# A helical minibinder against a nucleotidyltransferase domain-containing protein

Target, a nucleotidyltransferase domain-containing protein: MTRDIQPLLRKIVEILVTEYQPERIILFGSRAYGESDRTSDIDLLILKETDKSFPKRWAEVCELTAEIVGTIPFSPLVITPAELEKRCAKGDQFFEEILTRGKVLYARRG

Starting binder, 71 residues: SLEQEIKDLLREAIEGAKKSGNEELMRQVEKLAKQVLSPEFMSYLKTPEFYQAVISVLKKTLERIREINAQ

Co-folded model of the target and the binder:
């Protein structure tokens, strides 16, 4: 009774690309690393060039995806390219793991 | 305060998710709480606009929990 979440992930990517227009979407955590089951979280790193505050970016993504996500644990992390660059320059292990082990679901050309 | 409103909404959501008996929903709410209460989020809660964005998400989450519990 294993269920493939790929259709769900495609729908999430579709609505974000259409309505939010991010630079990149990366799946990370247990679902990206081959450690998941049906109850595992969906963790997305969303790179978006924006002047909006961190909580406002987060709220916009949560609201855009809420119907599709349902009751599945979901934690979008929305950061700018400059913010990601700063974290990597400081040796942030969390972001390094995402960039090395994560699965790119979408990348805008460039 | 708006900060207290966020904490009250989170408490209500956790209690509602527990009442539902739905483990997936409980993990969803726990993950949401961890993110909202994180140092990163808290460092941005400086203006009413920032609080309102978070409150909007929490109210919608609570509405969904209430619908599940009304079944």
């Amino acid at each position: 009774m294993t269920r493939d979440i790929q259709p769900l992930l495609r729908k999430i990517v579709e609505i974000l690309v259409t309505e939010y227009q991010p630079e990149r979407i990366i799946l990370f955590g247990s679902r990206a690393y081959g450690e998941s089951d049906r109850t595992s979280d969906i963790d997305l790193l969303i790179l978006k060039e924006t002047d909006k505050s961190f909580p406002k970016r987060w709220a916009e993504v949560c609201e855009l995806t809420a119907e599709i996500v349902g009751t599945i644990p979901f934690s979008p992390l929305v950061i700018t390219p400059a913010e990601l660059e700063k974290r990597c320059a400081k040796g942030d292990q969390f972001f390094e793991e995402i960039l090395t082990r994560g699965k790119v679901l979408y990348a805008r050309r460039g | 305060s708006l900060e207290q409103e966020i904490k009250d909404l989170l408490r209500e959501a956790i209690e509602g998710a527990k009442k539902s008996g739905n483990e997936e929903l409980m993990r969803q709410v726990e993950k949401l709480a961890k993110q909202v209460l994180s140092p990163e989020f808290m460092s941005y809660l400086k203006t009413p606009e920032f609080y309102q964005a978070v409150i909007s998400v929490l109210k919608k989450t609570l509405e969904r929990i209430r619908e599940i519990n009304a079944q």

The site combined a helical face of the target, bearing Phe54, Pro55, Trp58 and Glu63, with the stretch from Gly70 to Pro76 and the nearby acids Asp41 and Asp43. The binder met it with helices 2, 3 and 4. All structures and binding effects here were computed, and only experiment could confirm them.

## 1. L25F

Leu25, in the binder's helix 2, rested against the target's Thr71. For L25F, the model expected binding to fall. Phenylalanine still touched Thr71, and binder Phe50 reached target Pro55, so the contacts did not explain the decline.

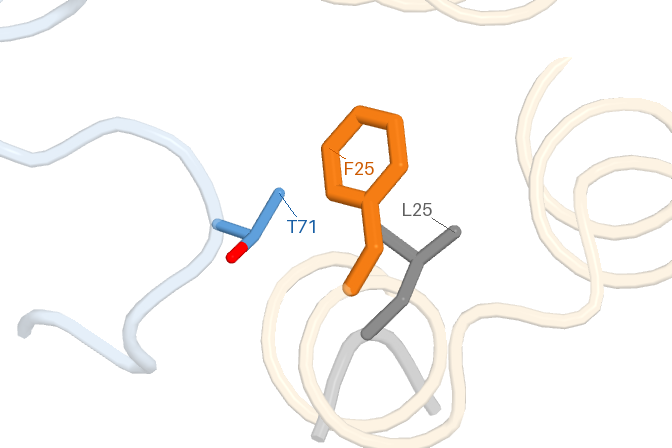
L25F beside Thr71, with the old side chain gray, the new one orange and target residues blue. These views use one predicted model apiece and draw its polar contacts as dashes; some don't hold up in repeat predictions, and the text doesn't count them.

## 2. K31A+Q35M

In helix 2, Lys31 formed salt bridges with the target's Asp41 and Asp43 and lay along Pro73, Phe74 and Ser75. Gln35 hydrogen-bonded to the target's Trp58, Ser75 and Pro76 backbone. Under K31A+Q35M, the predicted interface became much weaker. No reliable binding geometry emerged, perhaps because both polar networks were removed together.

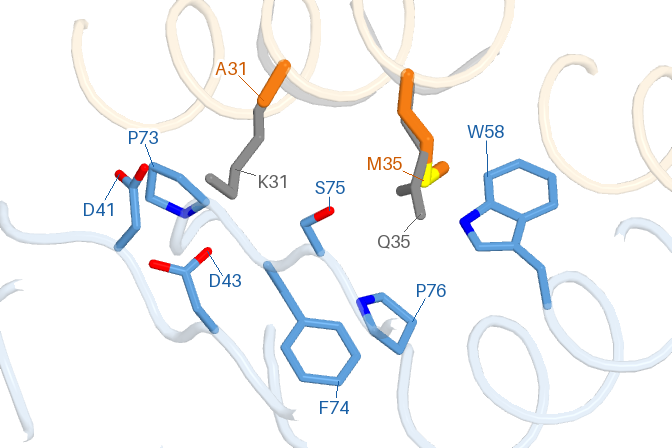
K31A+Q35M overlaid on the earlier pose, near target Asp41, Asp43, Trp58 and Ser75.

## 3. K31R+Q35L

This candidate exchanged the salt-bridging Lys31 for arginine and the hydrogen-bonding Gln35 for leucine. Its computed affinity was sharply down, and the binder could not be placed with confidence. Arginine preserved the charge but changed the shape, while leucine lacked an amide; either could have been responsible.

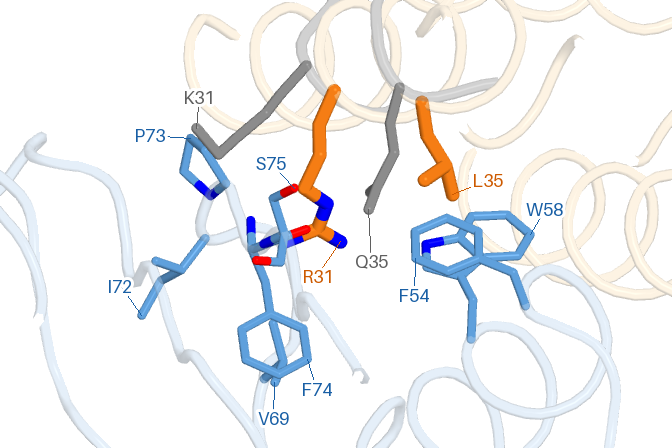
K31R+Q35L overlaid on the earlier pose, near target Trp58, Pro73, Phe74 and Ser75.

## 4. E49Y

Glu49, in helix 4, only grazed the target's Lys56. The predicted effect of E49Y on binding was strongly unfavorable, leaving the complex uncertain. So faint a contact explained little, although an acid can attract a lysine without close packing.

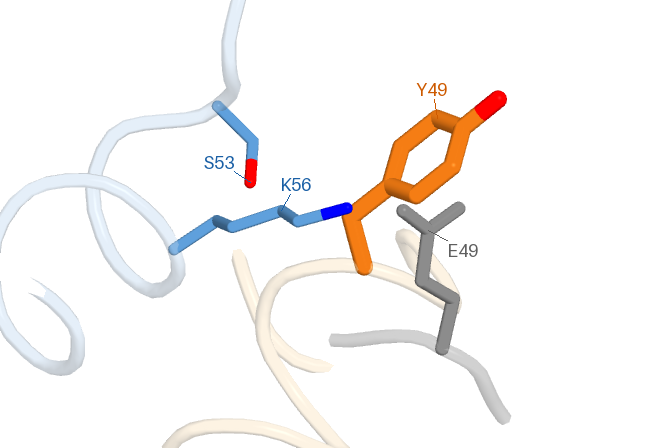
E49Y overlaid on the earlier pose, near target Ser53 and Lys56.

## 5. R27M+Y44N

Arg27, in helix 2, hydrogen-bonded to the backbone of target Thr39, while Tyr44, in helix 3, covered target Phe54 and Pro55. For R27M+Y44N, the model expected binding to drop steeply and found no convincing arrangement. The loss of a charged donor, an aromatic surface or both may have been the cause.

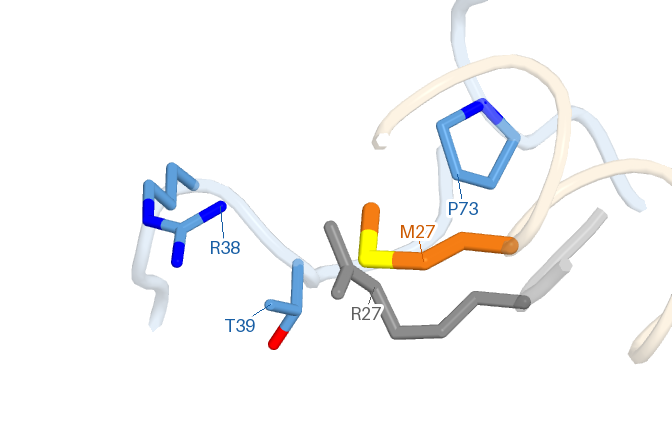
R27M near target Arg38, Thr39 and Pro73.

## 6. L32V+F41Y

Leu32 of helix 2 and Phe41 of helix 3 both pressed against the target's Trp58, with Phe41 also meeting Phe54 and Pro55. Under L32V+F41Y, the modelled interface was far weaker and its geometry unresolved. Valine may have been too short, or tyrosine's hydroxyl unwelcome among nonpolar neighbors.

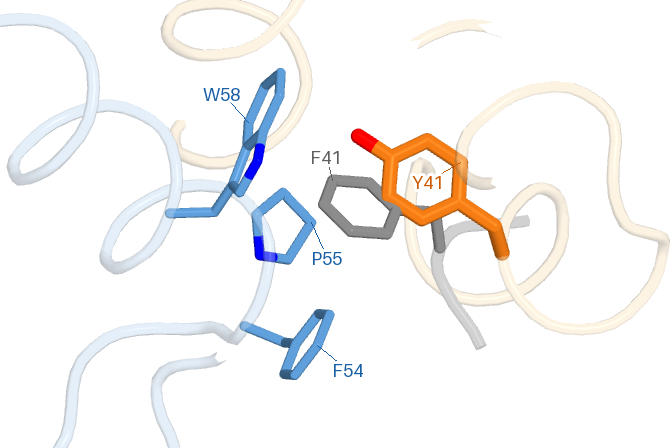
F41Y overlaid on the earlier pose, near target Phe54, Pro55 and Trp58.

## 7. Q35M

Here Gln35, the hydrogen-bonding partner of target Trp58, Ser75 and Pro76, was replaced alone. Computed affinity went far down, with no dependable placement of the binder. Methionine is similar in size, so the missing amide was the likely cause. That loss could also have accounted for candidates 2 and 3.

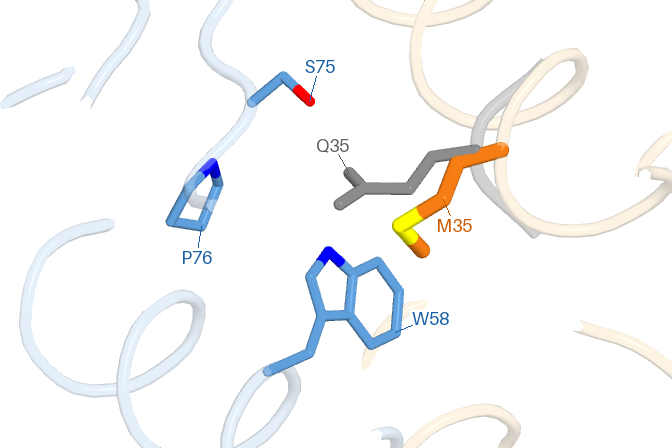
Q35M overlaid on the earlier pose, near target Trp58, Ser75 and Pro76.

## 8. E24D+F50L

Glu24, in helix 2, hydrogen-bonded to target Thr71 and touched Ile72; Phe50, in helix 4, leaned on target Ser53. The predicted effect of E24D+F50L was strongly favorable, and it became the working design.

Asp24 instead bonded to target Ser40 and touched Pro73, while Leu50 stayed against Ser53. Binder Leu45 gained contact with target Pro55, and Lys31 lost its packing against Asp41. This candidate alone could not show which replacement helped.

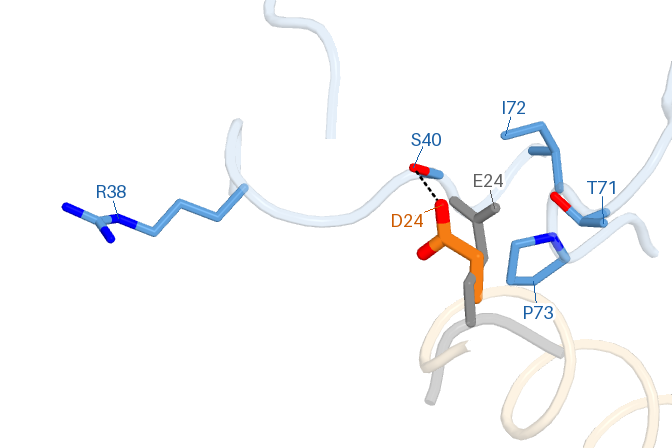
E24D among target Ser40, Thr71, Ile72 and Pro73.

## 9. R27F

In the working design, Arg27 formed a salt bridge with target Asp41 and lay against Pro73. For R27F, the model expected binding to fall substantially. The ring touched Thr39 and Pro73, but the salt bridge vanished, as did binder Asp24's bond to Ser40. Nonpolar packing apparently could not substitute for charge beside this acidic loop.

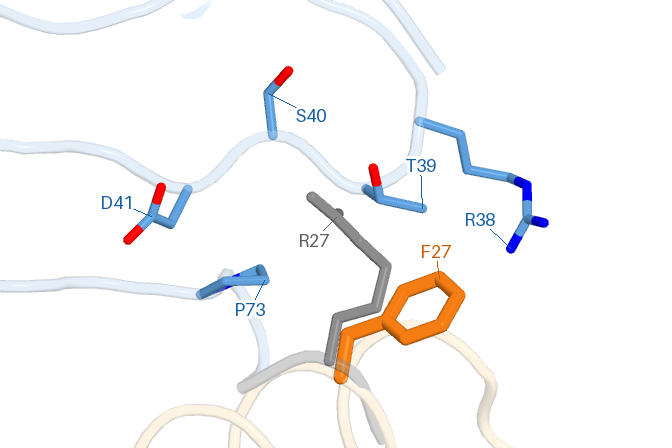
R27F near target Thr39, Ser40, Asp41 and Pro73.

## 10. D24E

This reversion lengthened Asp24, which bonded to target Ser40 and touched Pro73. Under D24E, the predicted interface became stronger, and the replacement was carried forward.

Glutamate's extra reach probably allowed its renewed contacts with Thr71 and Ile72, and binder Lys31 again packed against Asp41. With only F50L now separating the working design from the start, the earlier gain could be assigned to position 50.

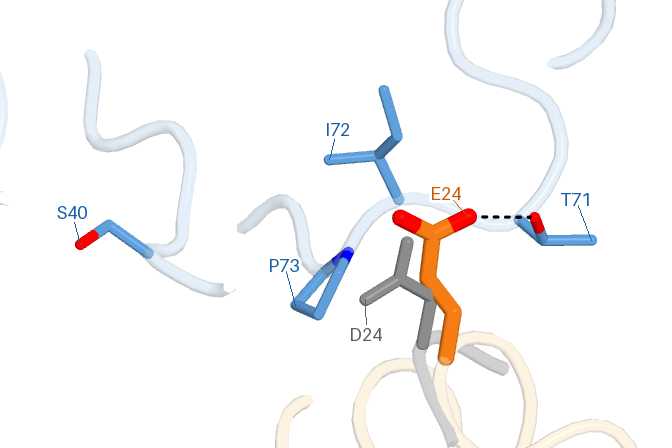
D24E among target Ser40, Thr71, Ile72 and Pro73.

## 11. E24M+L50M

Glu24 engaged target Thr71 and Ile72, and Leu50 touched Ser53. With E24M+L50M, computed affinity stayed roughly flat, and neither replacement was kept. Met24 gave up the hydrogen bond but spread onto Thr39 and Pro73, while Met50 added Pro55. Broader packing may have offset the lost bond.

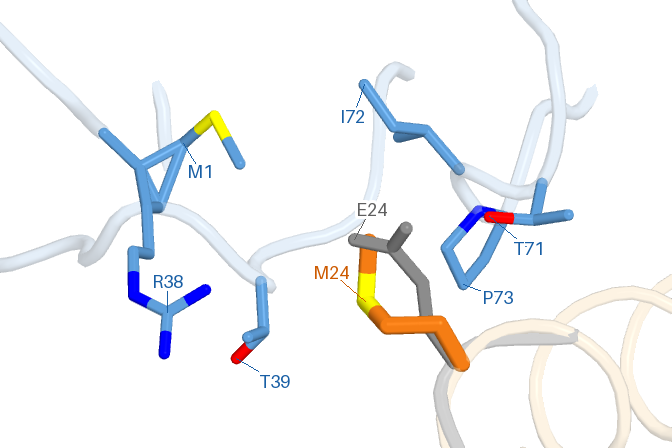
E24M near target Thr39, Thr71, Ile72 and Pro73.

## 12. L25R

Leu25 still had target Thr71 as its only partner. The predicted effect of L25R was essentially nil, so leucine remained. Arginine kept that contact and hydrogen-bonded to the Gly70 backbone. The position seemed to tolerate a flexible chain better than phenylalanine's ring, although the added bond brought no evident benefit.

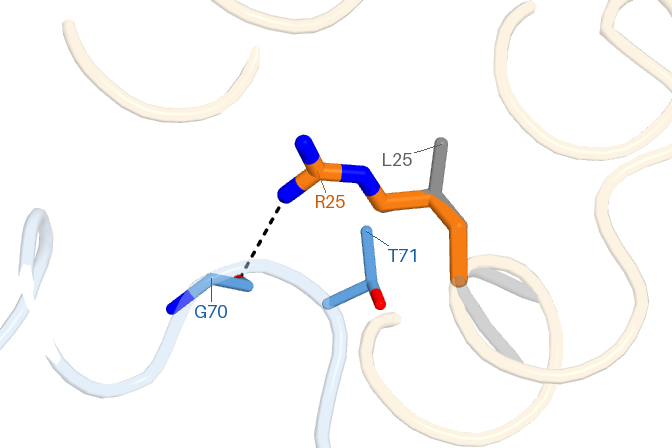
L25R beside target Gly70 and Thr71.

## 13. K31H+E40K

Lys31 paired with target Asp41 and Asp43, and Glu40, in helix 3, paired with target Arg87. For K31H+E40K, the model expected a large fall in binding. Histidine hydrogen-bonded to Asp41 and Ser75 but formed neither salt bridge, while Lys40 put a positive charge beside Arg87. Both changes plausibly hurt, in unknown proportions.

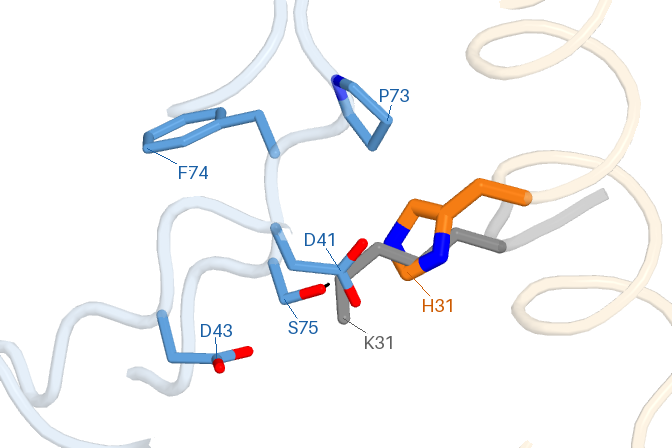
K31H near target Asp41, Asp43, Pro73 and Ser75.

## 14. L50Q

Leu50 offered a nonpolar side chain to the target's polar Ser53. Under L50Q, the modelled interface grew stronger, and this became the working design.

Glutamine hydrogen-bonded to Ser53 and also packed against Pro55. Binder Gln35 regained its bond to the Pro76 backbone, and binder Ala53 touched target Lys56. The site probably suited a chain slimmer than phenylalanine, especially one with a polar tip.

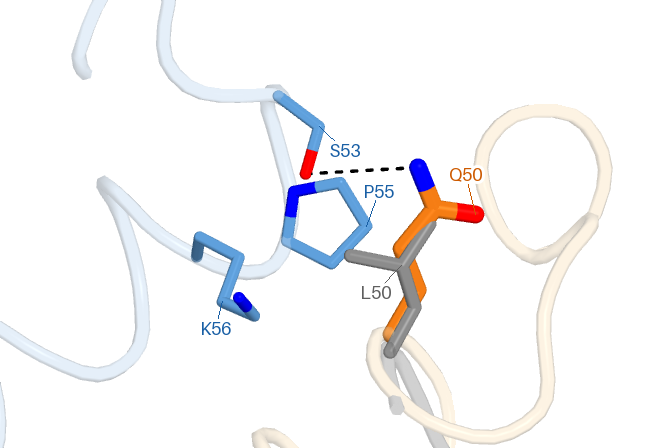
L50Q beside target Ser53, Pro55 and Lys56.

## 15. E49Y

Glu49, still only brushing target Lys56, was replaced in a design that now carried Gln50. Computed affinity was again sharply down, without a trustworthy pose. The repetition suggested a real preference in the model for glutamate over tyrosine, though the contacts left it unexplained.

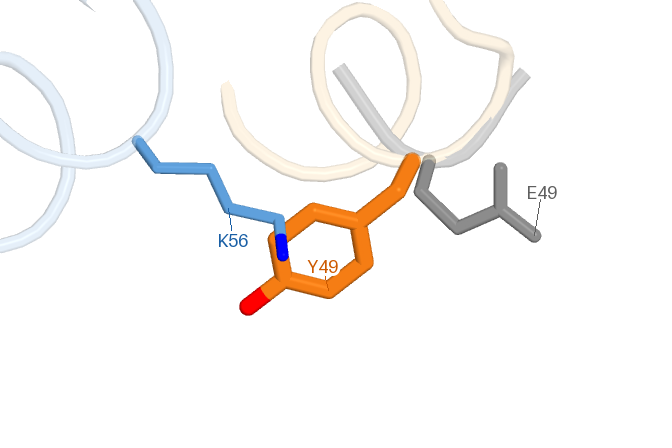
E49Y overlaid on the earlier pose, near target Lys56.

## 16. S56N

The binder's Ser56, in helix 4, hydrogen-bonded to target Glu63. The predicted effect of S56N was about neutral, and serine was retained. Asparagine made no lasting contact, and binder Val57 stopped touching Glu63, suggesting that these interactions contributed little.

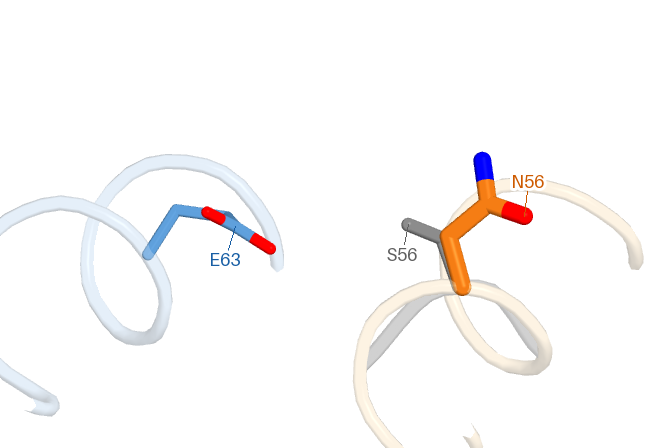
S56N near target Glu63.

## 17. M26Q

Met26, in helix 2, had no persistent partner on the target. For M26Q, the model expected binding to hold, and the working design stood unchanged. Glutamine likewise stayed clear of the target, consistent with a position outside the interface.

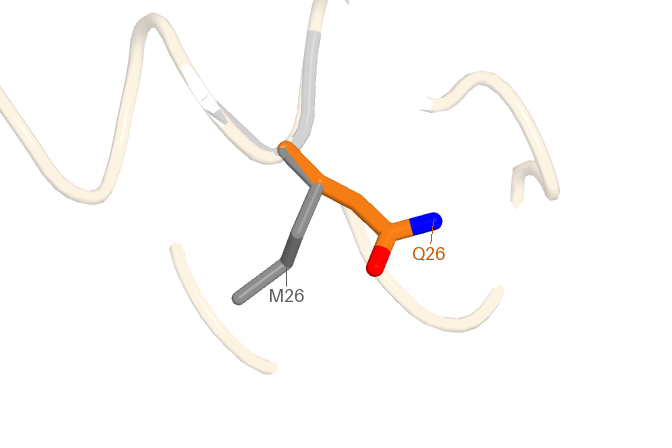
M26Q, with no target residue close enough to be drawn.

## What the target favors

The best design overall was candidate 14: SLEQEIKDLLREAIEGAKKSGNEELMRQVEKLAKQVLSPEFMSYLKTPEQYQAVISVLKKTLERIREINAQ

It differed from the start only by F50Q, yet was predicted to bind far better, with a confidently modelled interface.

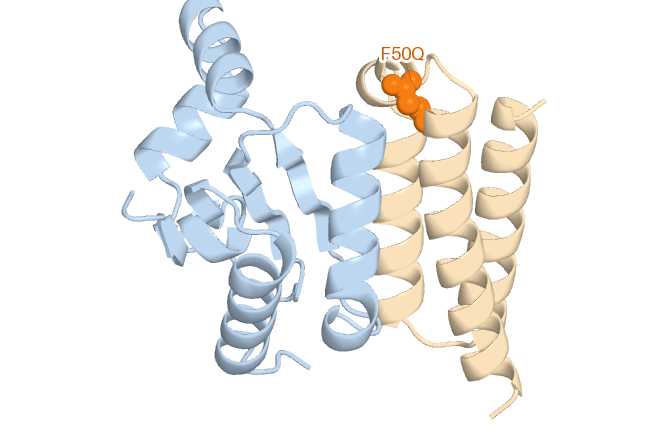
The final complex, with the target pale blue, the binder pale orange and the changed side chain as orange spheres.

The predictions favored a nonpolar center surrounded by matched polar groups. Binder Leu32, Val36, Phe41, Tyr44, Val54 and Val57 covered the target's patch of Phe54, Pro55 and Trp58. Beside them, position 35 needed its amide, while Gln28 bonded to the backbone of target Gly70 and Ile72. Position 50 did best with glutamine facing Ser53, and position 24 preferred glutamate to aspartate.

The predictions also favored positive Arg27 and Lys31 opposite the target's acidic patch, and negative Glu40 opposite Arg87, although positions 31 and 40 were changed only in pairs. Binder positions 26 and 56 tolerated the polar replacements tried. The changes to avoid were aromatic rings at 25, 27, 49 and 50, nonpolar residues at 35 and, less certainly, smaller or more polar side chains over the target's nonpolar patch.